Side-chain substitutions in a minibinder for a p-cumate pathway dehydrogenase

The target was 2,3-dihydroxy-2,3-dihydro-p-cumate dehydrogenase. Its binding site consisted largely of loops, bordered by helices and a short stretch of strand, and mixed nonpolar side chains with charged ones.

Target sequence: MQLQDKVIIITGGGQGLGRAMGEFLAAKGAKLALVDLNAEKLDEAVTACKAAGGDARAYLCNVANEEQVTHMVAQVASDFGAINGLVNNAGILRDGLTIKVKDGELSKMSLAQWQAVIDVNLTGVFLCTREVAAKMIELNNQGAIVNISSISRAGNMGQANYSAAKAGVAADTVVWAKELARYGIRVAGVAPGFIETDMVASMKPEALEKMTSGIPLKRLGRPDEIAHSVAYILENDYYTGRVLELDGGLRL

Starting binder sequence: VRDDENDEESAEQYQEIEDTLDAVENKEELYEASEKFLEDDDLSKSAILFFMFRMAFADERFN

This is the structural model for those sequences.
């Protein structure tokens, strides 16, 4: 779809990749509904999206909370009069080894540590997808849903919870692409590799080189490179039911 | 950087990385700990990948 005046919801839109996606889409004339838990970061992201050339509004919502998601989607529809897309980007990390033995003492990843990631990174994607898709059908709006998966969907040390959630999101992308196509709703994903942060940008060159030694492109991805692929998926009406791997050639 | 030929040594590296990065209290400590680990020439490829994901988790914690 052409992004000018299109209403796109971005979960985790207050910072990091979600903010970069918001700014990138705003520069293409999109209207952004930015969803996050931090009101101050959302206000900053709204200001940045408006400066980039798009309209934007902030929505405080815990994506793992069904009532908050239902209310947020209804409010976005009321405020903008349409919904044309969703980027499921909200996620958390609670990494740890499943079993750890130190000084003869065995410890385990807790069920709470497991469940925290499943609730946000998997259940939250389901809740947002269900409510947005239902609202789009009700409004007779067509468009696309973009799920942010990860290179870790293939399995990674210390990420049993995160890898399970990101693999589940990748599988559900295919399911929802099949189910929602008849309503003019495409569903696709992006699987990022390692993306640079402000912290990484300040590291010594030798340390950064060692960190990126396993990446064929010999660098981290930029947030705008991920946002570019999100925009590509939104704009290319033939792209559905696939996950775009964007990792500089890194394989786990 | 070494290959992952000794899983027991790599497991010890994962535990040391996890314990140290979980103990940092701010971005400055995160930066210092991260550079110290990356100066270790004996880190395996898997330990470097584990470190990169743990660093992303710790960075999120301070944002």
């Amino acid at each position: 779809m052409q992004l000018q005046d299109k209403v796109i919801i971005i979960t985790g839109g207050g910072q990091g990749l979600g903010r970069a996606m918001g700014e990138f889409l705003a520069a293409k004339g999109a209207k952004l509904a930015l969803v996050d838990l931090n009101a101050e970061k959302l206000d900053e992201a709204v200001t940045a999206c408006k400066a980039a050339g798009g309209d934007a509004r902030a929505y405080l919502c815990n994506v793992a909370n069904e009532e908050q998601v239902t209310h947020m989607v209804a409010q976005v529809a009321s405020d903008f009069g349409a919904i044309n897309g969703l980027v499921n980007n909200a996620g958390i990390l609670r990494d740890g080894l499943t079993i750890k033995v130190k000084d003869g003492e065995l410890s385990k990843m807790s069920l709470a540590q497991w469940q925290a990631v499943i609730d946000v990174n998997l259940t939250g994607v389901f809740l947002c997808t269900r409510e947005v898709a239902a609202k789009m059908i009700e409004l007779n709006n067509q468009g696309a849903i973009v799920n942010i998966s990860s290179i870790s969907r293939a399995g990674n040390m210390g990420q049993a919870n995160y890898s399970a959630a990101k693999a589940g999101v990748a599988a559900d992308t295919v399911v929802w692409a099949k189910e929602l196509a008849r309503y003019g709703i495409r569903v696709a994903g992006v699987a990022p590799g390692f993306i640079e942060t402000d912290m990484v940008a300040s590291m010594k060159p030798e340390a950064l080189e060692k960190m990126t030694s396993g990446i064929p492109l010999k660098r981290l991805g930029r947030p705008d490179e991920i946002a570019h692929s999100v925009a590509y998926i939104l704009e290319n009406d033939y792209y559905t039911g696939r996950v775009l791997e964007l990792d500089g050639g890194l394989r786990l | 950087v070494r290959d992952d030929e000794n899983d027991e040594e790599s497991a010890e590296q994962y535990q040391e990385i996890e314990d140290t990065l979980d103990a940092v209290e701010n971005k400055e400590e995160l930066y210092e700990a991260s550079e110290k680990f990356l100066e270790d020439d004996d880190l395996s490829k898997s330990a470097i990948l584990f470190f990169m994901f743990r660093m992303a988790f710790a960075d999120e914690r301070f944002n």

All structures were modeled, so every effect on binding is a prediction rather than a measurement. The binder had 63 residues and three helices; residues numbered higher than 63 below belong to the target, and the rest to the binder. Each step was compared with the reference, the best design up to that point.

Step 1 made the substitution L49T in helix 3, where Leu49 lay against Phe194, Leu250 and Leu252. The predicted effect was neutral, and leucine stayed. Threonine lost Leu250 but still reached Phe194 and Leu252, which apparently sufficed.

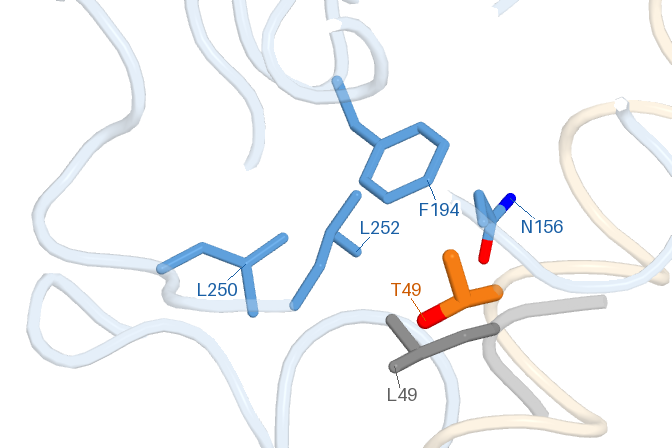
L49T is shown with the old side chain in gray, the new one in orange, and target residues including Phe194, Leu250 and Leu252 in blue. Here and below, any dashes link polar atoms that lie close in one sampled model; a bond that most other predictions lack is treated as absent in the text.

Step 2 introduced F53K/M55W in the same helix. Phe53 touched Ser152, Asn156, Gln159 and Phe194, while Met55 met Met203 and Met211. The pair was predicted to weaken binding and was dropped. The variant could not be placed reliably on the target; a buried charge or an oversized ring might have been responsible.

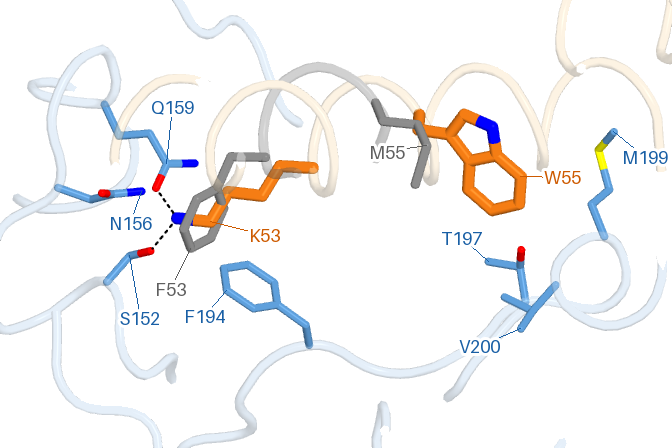
F53K/M55W is shown with target residues Ser152, Asn156, Gln159, Phe194 and Met199.

In step 3, Y31L replaced a helix 2 tyrosine that rested on Met199. This variant was a better predicted binder and became the reference. Leu31 kept Met199 and added Ser202 and Met203, suggesting that a compact aliphatic group fitted these methionines better than a phenol ring.

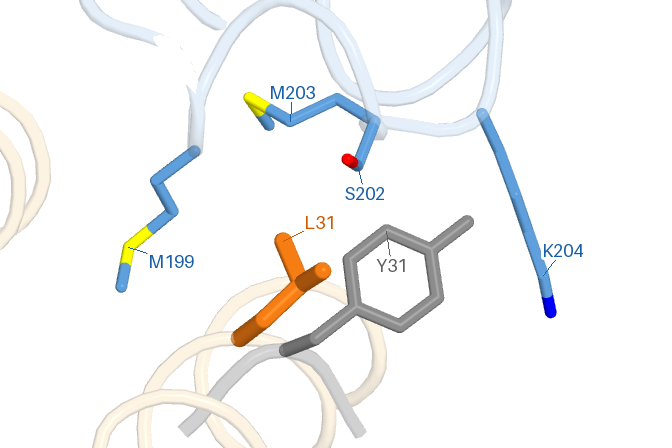
Y31L appears beside target residues Met199, Ser202 and Met203.

Step 4 tested E18Q/E60I. In helix 1, Glu18 touched Gly96, hydrogen-bonded to the Leu97 backbone and formed a salt bridge with Lys100; in helix 3, Glu60 touched Ile92 and paired with Arg94. The predicted effect was negative, so both glutamates stayed. Gln18 lost only its salt bridge, whereas Ile60 made no lasting contact. Lost charge pairing was a plausible cause, although the two substitutions were not separated.

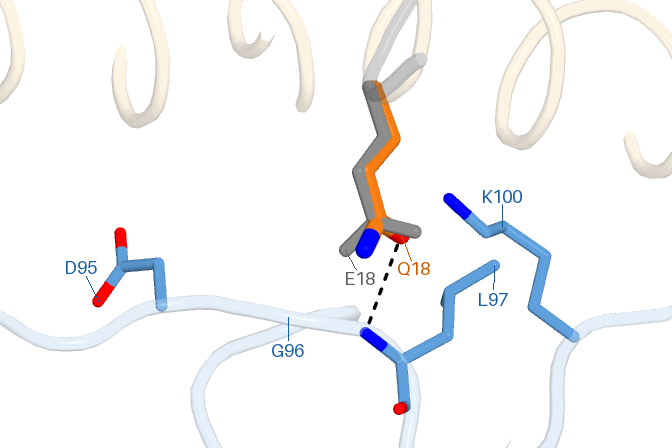
E18Q is drawn with target residues Gly96, Leu97 and Lys100.

Step 5, L38Y, altered a helix 2 leucine that contacted Ala207 and Met211 and hydrogen-bonded through its backbone to Lys210. It was predicted to diminish binding and was set aside. Tyrosine kept those contacts and reached Met203, but Phe57 lost Ile92 and Tyr162. The larger ring may have shifted the binder.

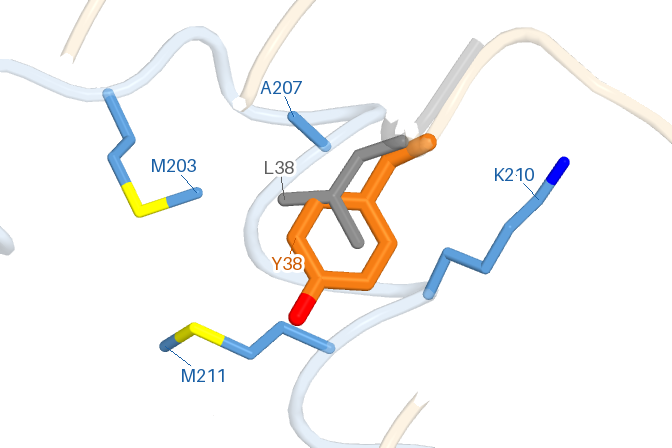
L38Y sits among target residues Met203, Ala207, Lys210 and Met211.

Step 6 repeated L49T with Leu31 now present and Leu49 touching Phe194 and Leu252. Here the substitution was predicted to strengthen binding, and it was kept. Threonine had the same partners as leucine, so the contacts did not explain the gain.

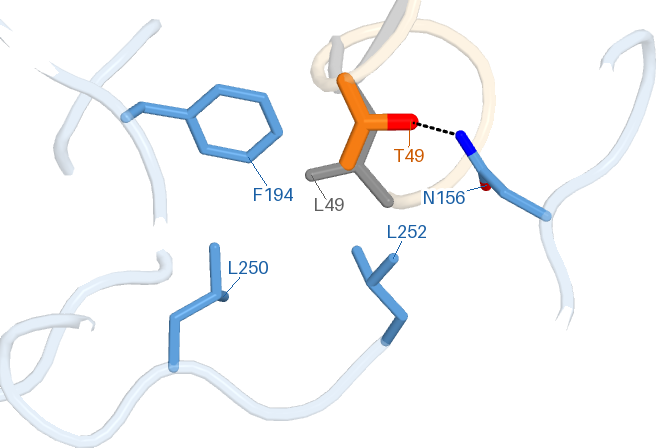
L49T is shown near target residues Asn156, Phe194 and Leu252.

In step 7, K45L changed a helix 3 lysine that had no persistent contact with the target. The result was a poorer predicted binder, and lysine stayed. Leu45 only grazed Ser213 and Gly214, perhaps leaving a nonpolar group exposed for little return.

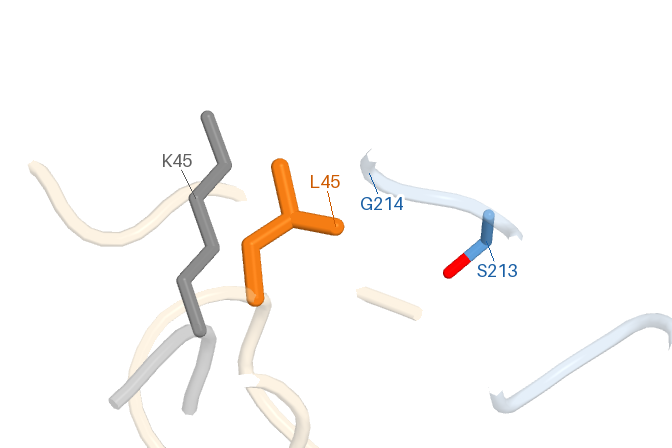
K45L appears with target residues Ser213 and Gly214.

Step 8 made Q15G in helix 1, where Gln15 lay against Leu97 and Lys100 and hydrogen-bonded to the Val101 backbone. The substitution was predicted to be harmful and was discarded. Glycine lost the hydrogen bond and scarcely reached Lys100. Its flexibility may also have loosened the helix.

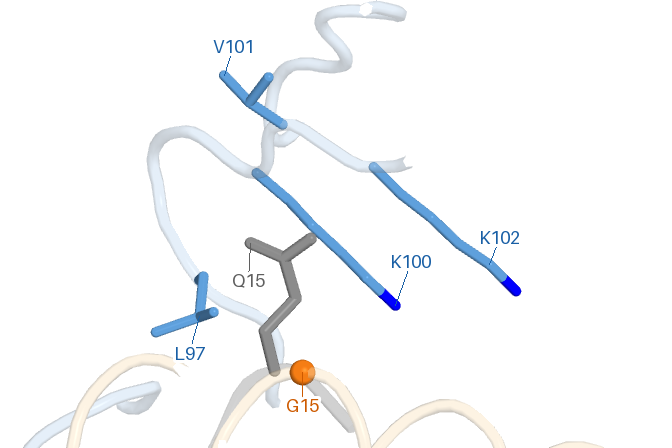
Q15G is drawn beside target residues Leu97, Lys100 and Val101.

Step 9 combined D19Q/E60W. Asp19 in helix 1 formed salt bridges with Lys100 and Lys102, and Glu60 still engaged Ile92 and Arg94. The pair was predicted to weaken binding greatly and was rejected. Gln19 touched and hydrogen-bonded to Lys102, and Trp60 rested on Ile92, but neither could form a salt bridge. Removing acids from these basic surroundings was the likely cost.

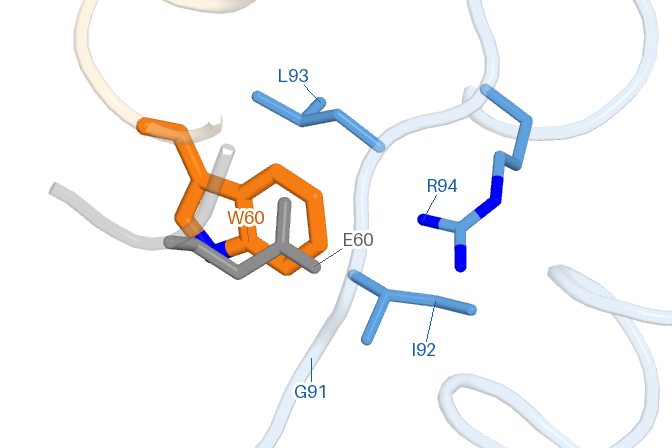
E60W is shown with target residues Ile92, Leu93 and Arg94.

Step 10, E18D/E39D, shortened two acids. Glu18 engaged Gly96, Leu97 and Lys100, whereas Glu39 in helix 2 merely brushed Lys210. The predicted effect was strongly negative, and the reference stood. Asp39 still brushed Lys210, while Asp18 kept its salt bridge but lost Gly96 and the Leu97 hydrogen bond. Reach at position 18 therefore probably mattered, though it was not tested alone.

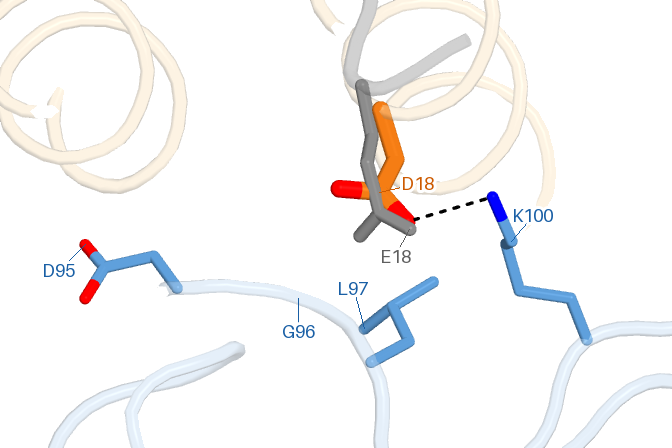
E18D lies near target residues Gly96, Leu97 and Lys100.

In step 11, Y14V replaced a helix 1 tyrosine that contacted Met157 and Gly158. It was predicted to boost binding and was carried forward. Val14 lay against Leu97 and Met157; elsewhere, Glu18 packed against Lys100, and Lys45 reached Arg251 and Leu252. The smaller side chain may have let the binder settle more closely.

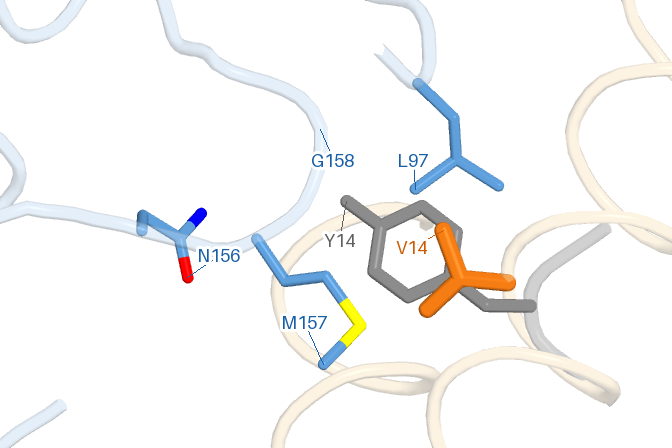
Y14V appears among target residues Leu97, Met157 and Gly158.

Step 12 returned to K45L, with Lys45 now touching Leu252 and hydrogen-bonding to the Arg251 backbone. This time it was predicted to be harmless, but it offered no gain and was not kept. Leucine contacted Leu250 and Leu252, so nonpolar packing unavailable in step 7 may have offset the lost hydrogen bond.

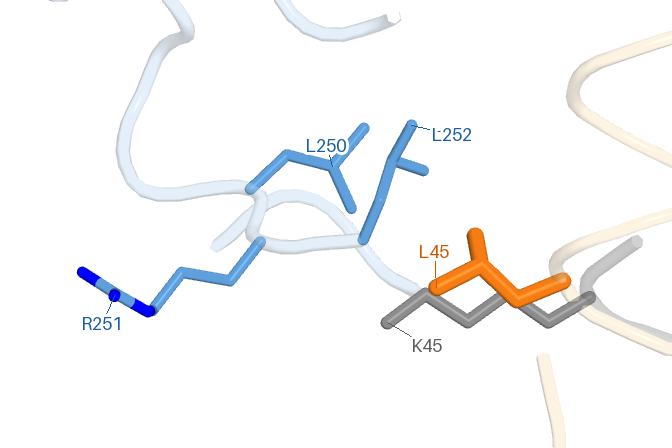
K45L is drawn with target residues Leu250, Arg251 and Leu252.

Step 13 tested L38I/F50W. Leu38 lay against Ala207 and Lys210, and Phe50 in helix 3 against Asp95. The variant was a far poorer predicted binder and was dropped. Ile38 touched Met203 and Ala207 and retained the backbone bond to Lys210, while Trp50 added Met157 and Gly158. In helix 1, however, Ala11 and Glu18 lost packing contacts. Tryptophan may have crowded that helix, although isoleucine could also have contributed.

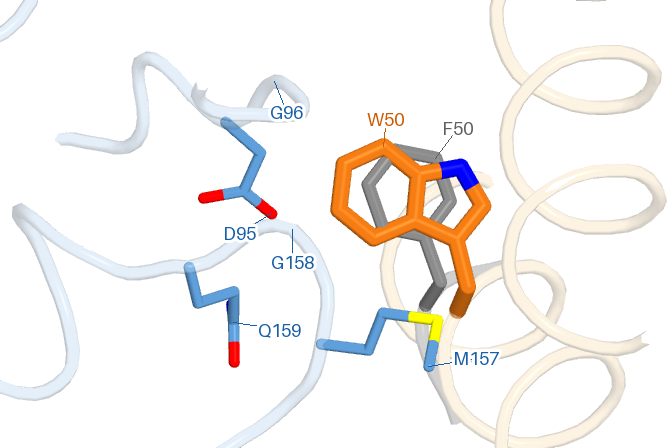
F50W is shown beside target residues Asp95, Met157 and Gly158.

Step 14 introduced F51I/M52Y in helix 3. Phe51 had no stable target partner, and Met52 rested on Phe194 and Met211. Together the substitutions were predicted to be helpful, and both entered the reference. Ile51 only skimmed Met211. Tyr52 kept the methionine's partners, added Val200 and hydrogen-bonded to the Ile195 backbone. A ring with a polar tip plausibly suited this patch, but neither substitution was tested alone.

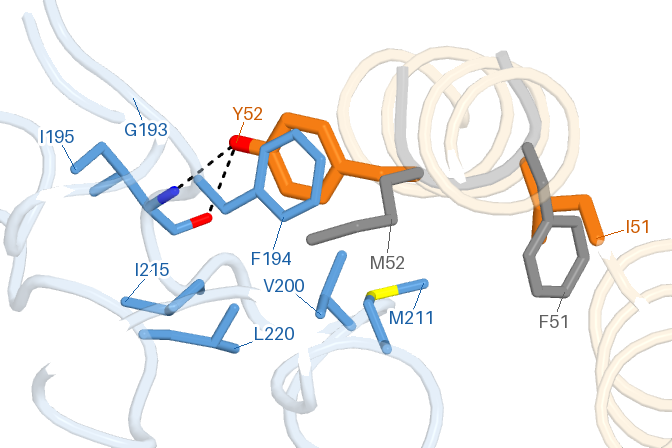
F51I/M52Y appears with target residues Phe194, Ile195, Val200 and Met211.

Step 15, R2K, changed an arginine in the N-terminal loop that made no sustained target contact. Predicted binding was essentially unchanged, and arginine stayed. Lysine likewise found no partner, which probably explained the indifference.

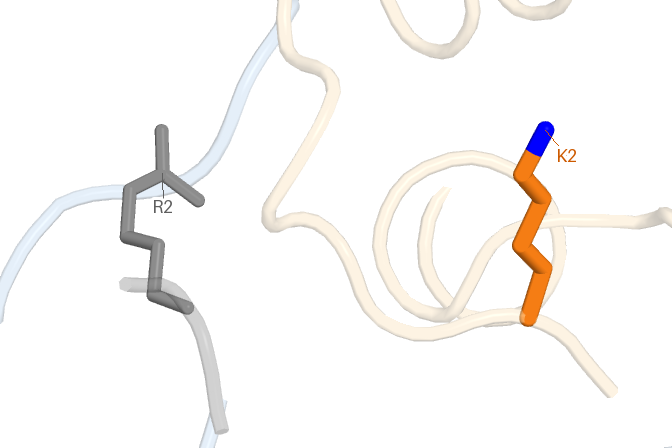
R2K is shown with the old binder laid onto the new pose and no target residue near enough to draw.

In step 16, D40N altered a loop residue whose backbone hydrogen-bonded to Lys210. The predicted effect was neutral, leaving the reference in place. Asn40 made the same bond, as expected of a main-chain interaction.

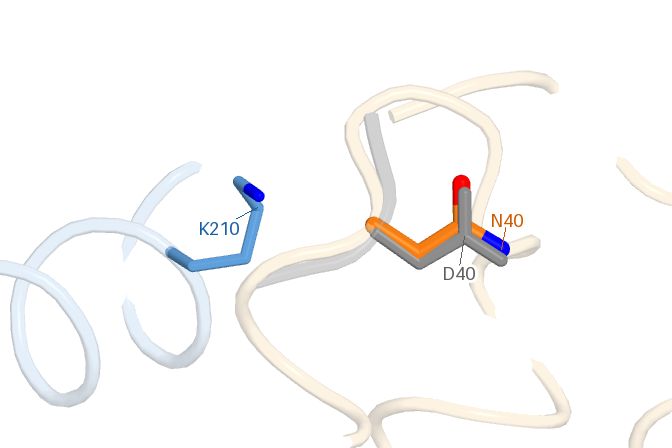
D40N is drawn next to target residue Lys210.

Step 17 made E60Q, replacing the glutamate that touched Ile92 and paired with Arg94. It was predicted to be harmless but no better, and was not adopted. Gln60 kept Ile92 and hydrogen-bonded to the backbones of Gly91 and Leu93, perhaps compensating for the lost salt bridge in a way that isoleucine and tryptophan had not.

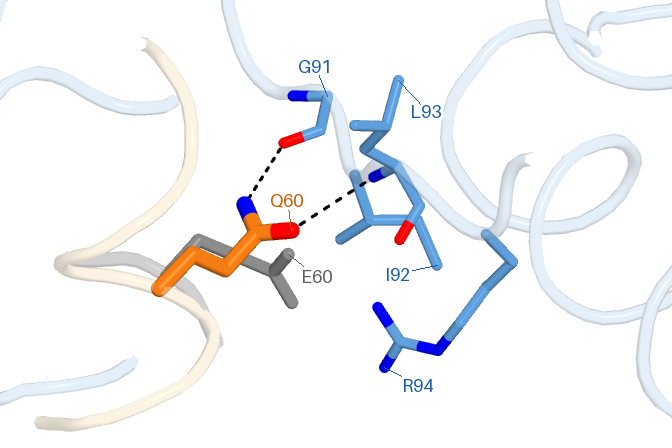
E60Q appears with target residues Gly91, Ile92, Leu93 and Arg94.

The best design overall was the reference from step 14, carrying Y14V/Y31L/L49T/F51I/M52Y. It was a far better predicted binder than the start, and its interface was modeled with confidence.

Final binder sequence: VRDDENDEESAEQVQEIEDTLDAVENKEELLEASEKFLEDDDLSKSAITFIYFRMAFADERFN

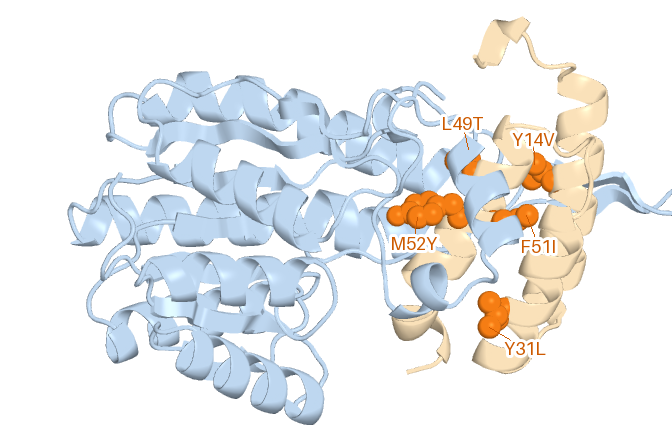
The whole final complex shows the target in pale blue, the binder in pale orange, and side chains that differ from the start as orange spheres.

Against this target, the predictions favored a polar face on helix 1: Gln15 to bond to the Val101 backbone, a full-length glutamate at 18 to reach both Leu97 and Lys100, and an acid at 19 facing Lys100 and Lys102. At position 60, near Arg94, either glutamate or glutamine served.

For packing, they favored compact nonpolar side chains, with Val14 by Leu97 and Met157, Leu31 by Met203, and Leu38 by Ala207. On helix 3 they preferred Thr49 by Phe194 once Leu31 was present, and Tyr52, introduced with Ile51, between Phe194, Val200 and Met211. The rings of Phe53 and Phe57 lay against Leu93 and Tyr162.

The predictions disfavored glycine at 15 and tyrosine at 38, and gave no reason to put leucine at 45. On the less certain evidence of paired substitutions, they also argued against shortening Glu18, neutralizing positions 18 or 19, placing a charge at 53, or putting tryptophan at 50 or 55.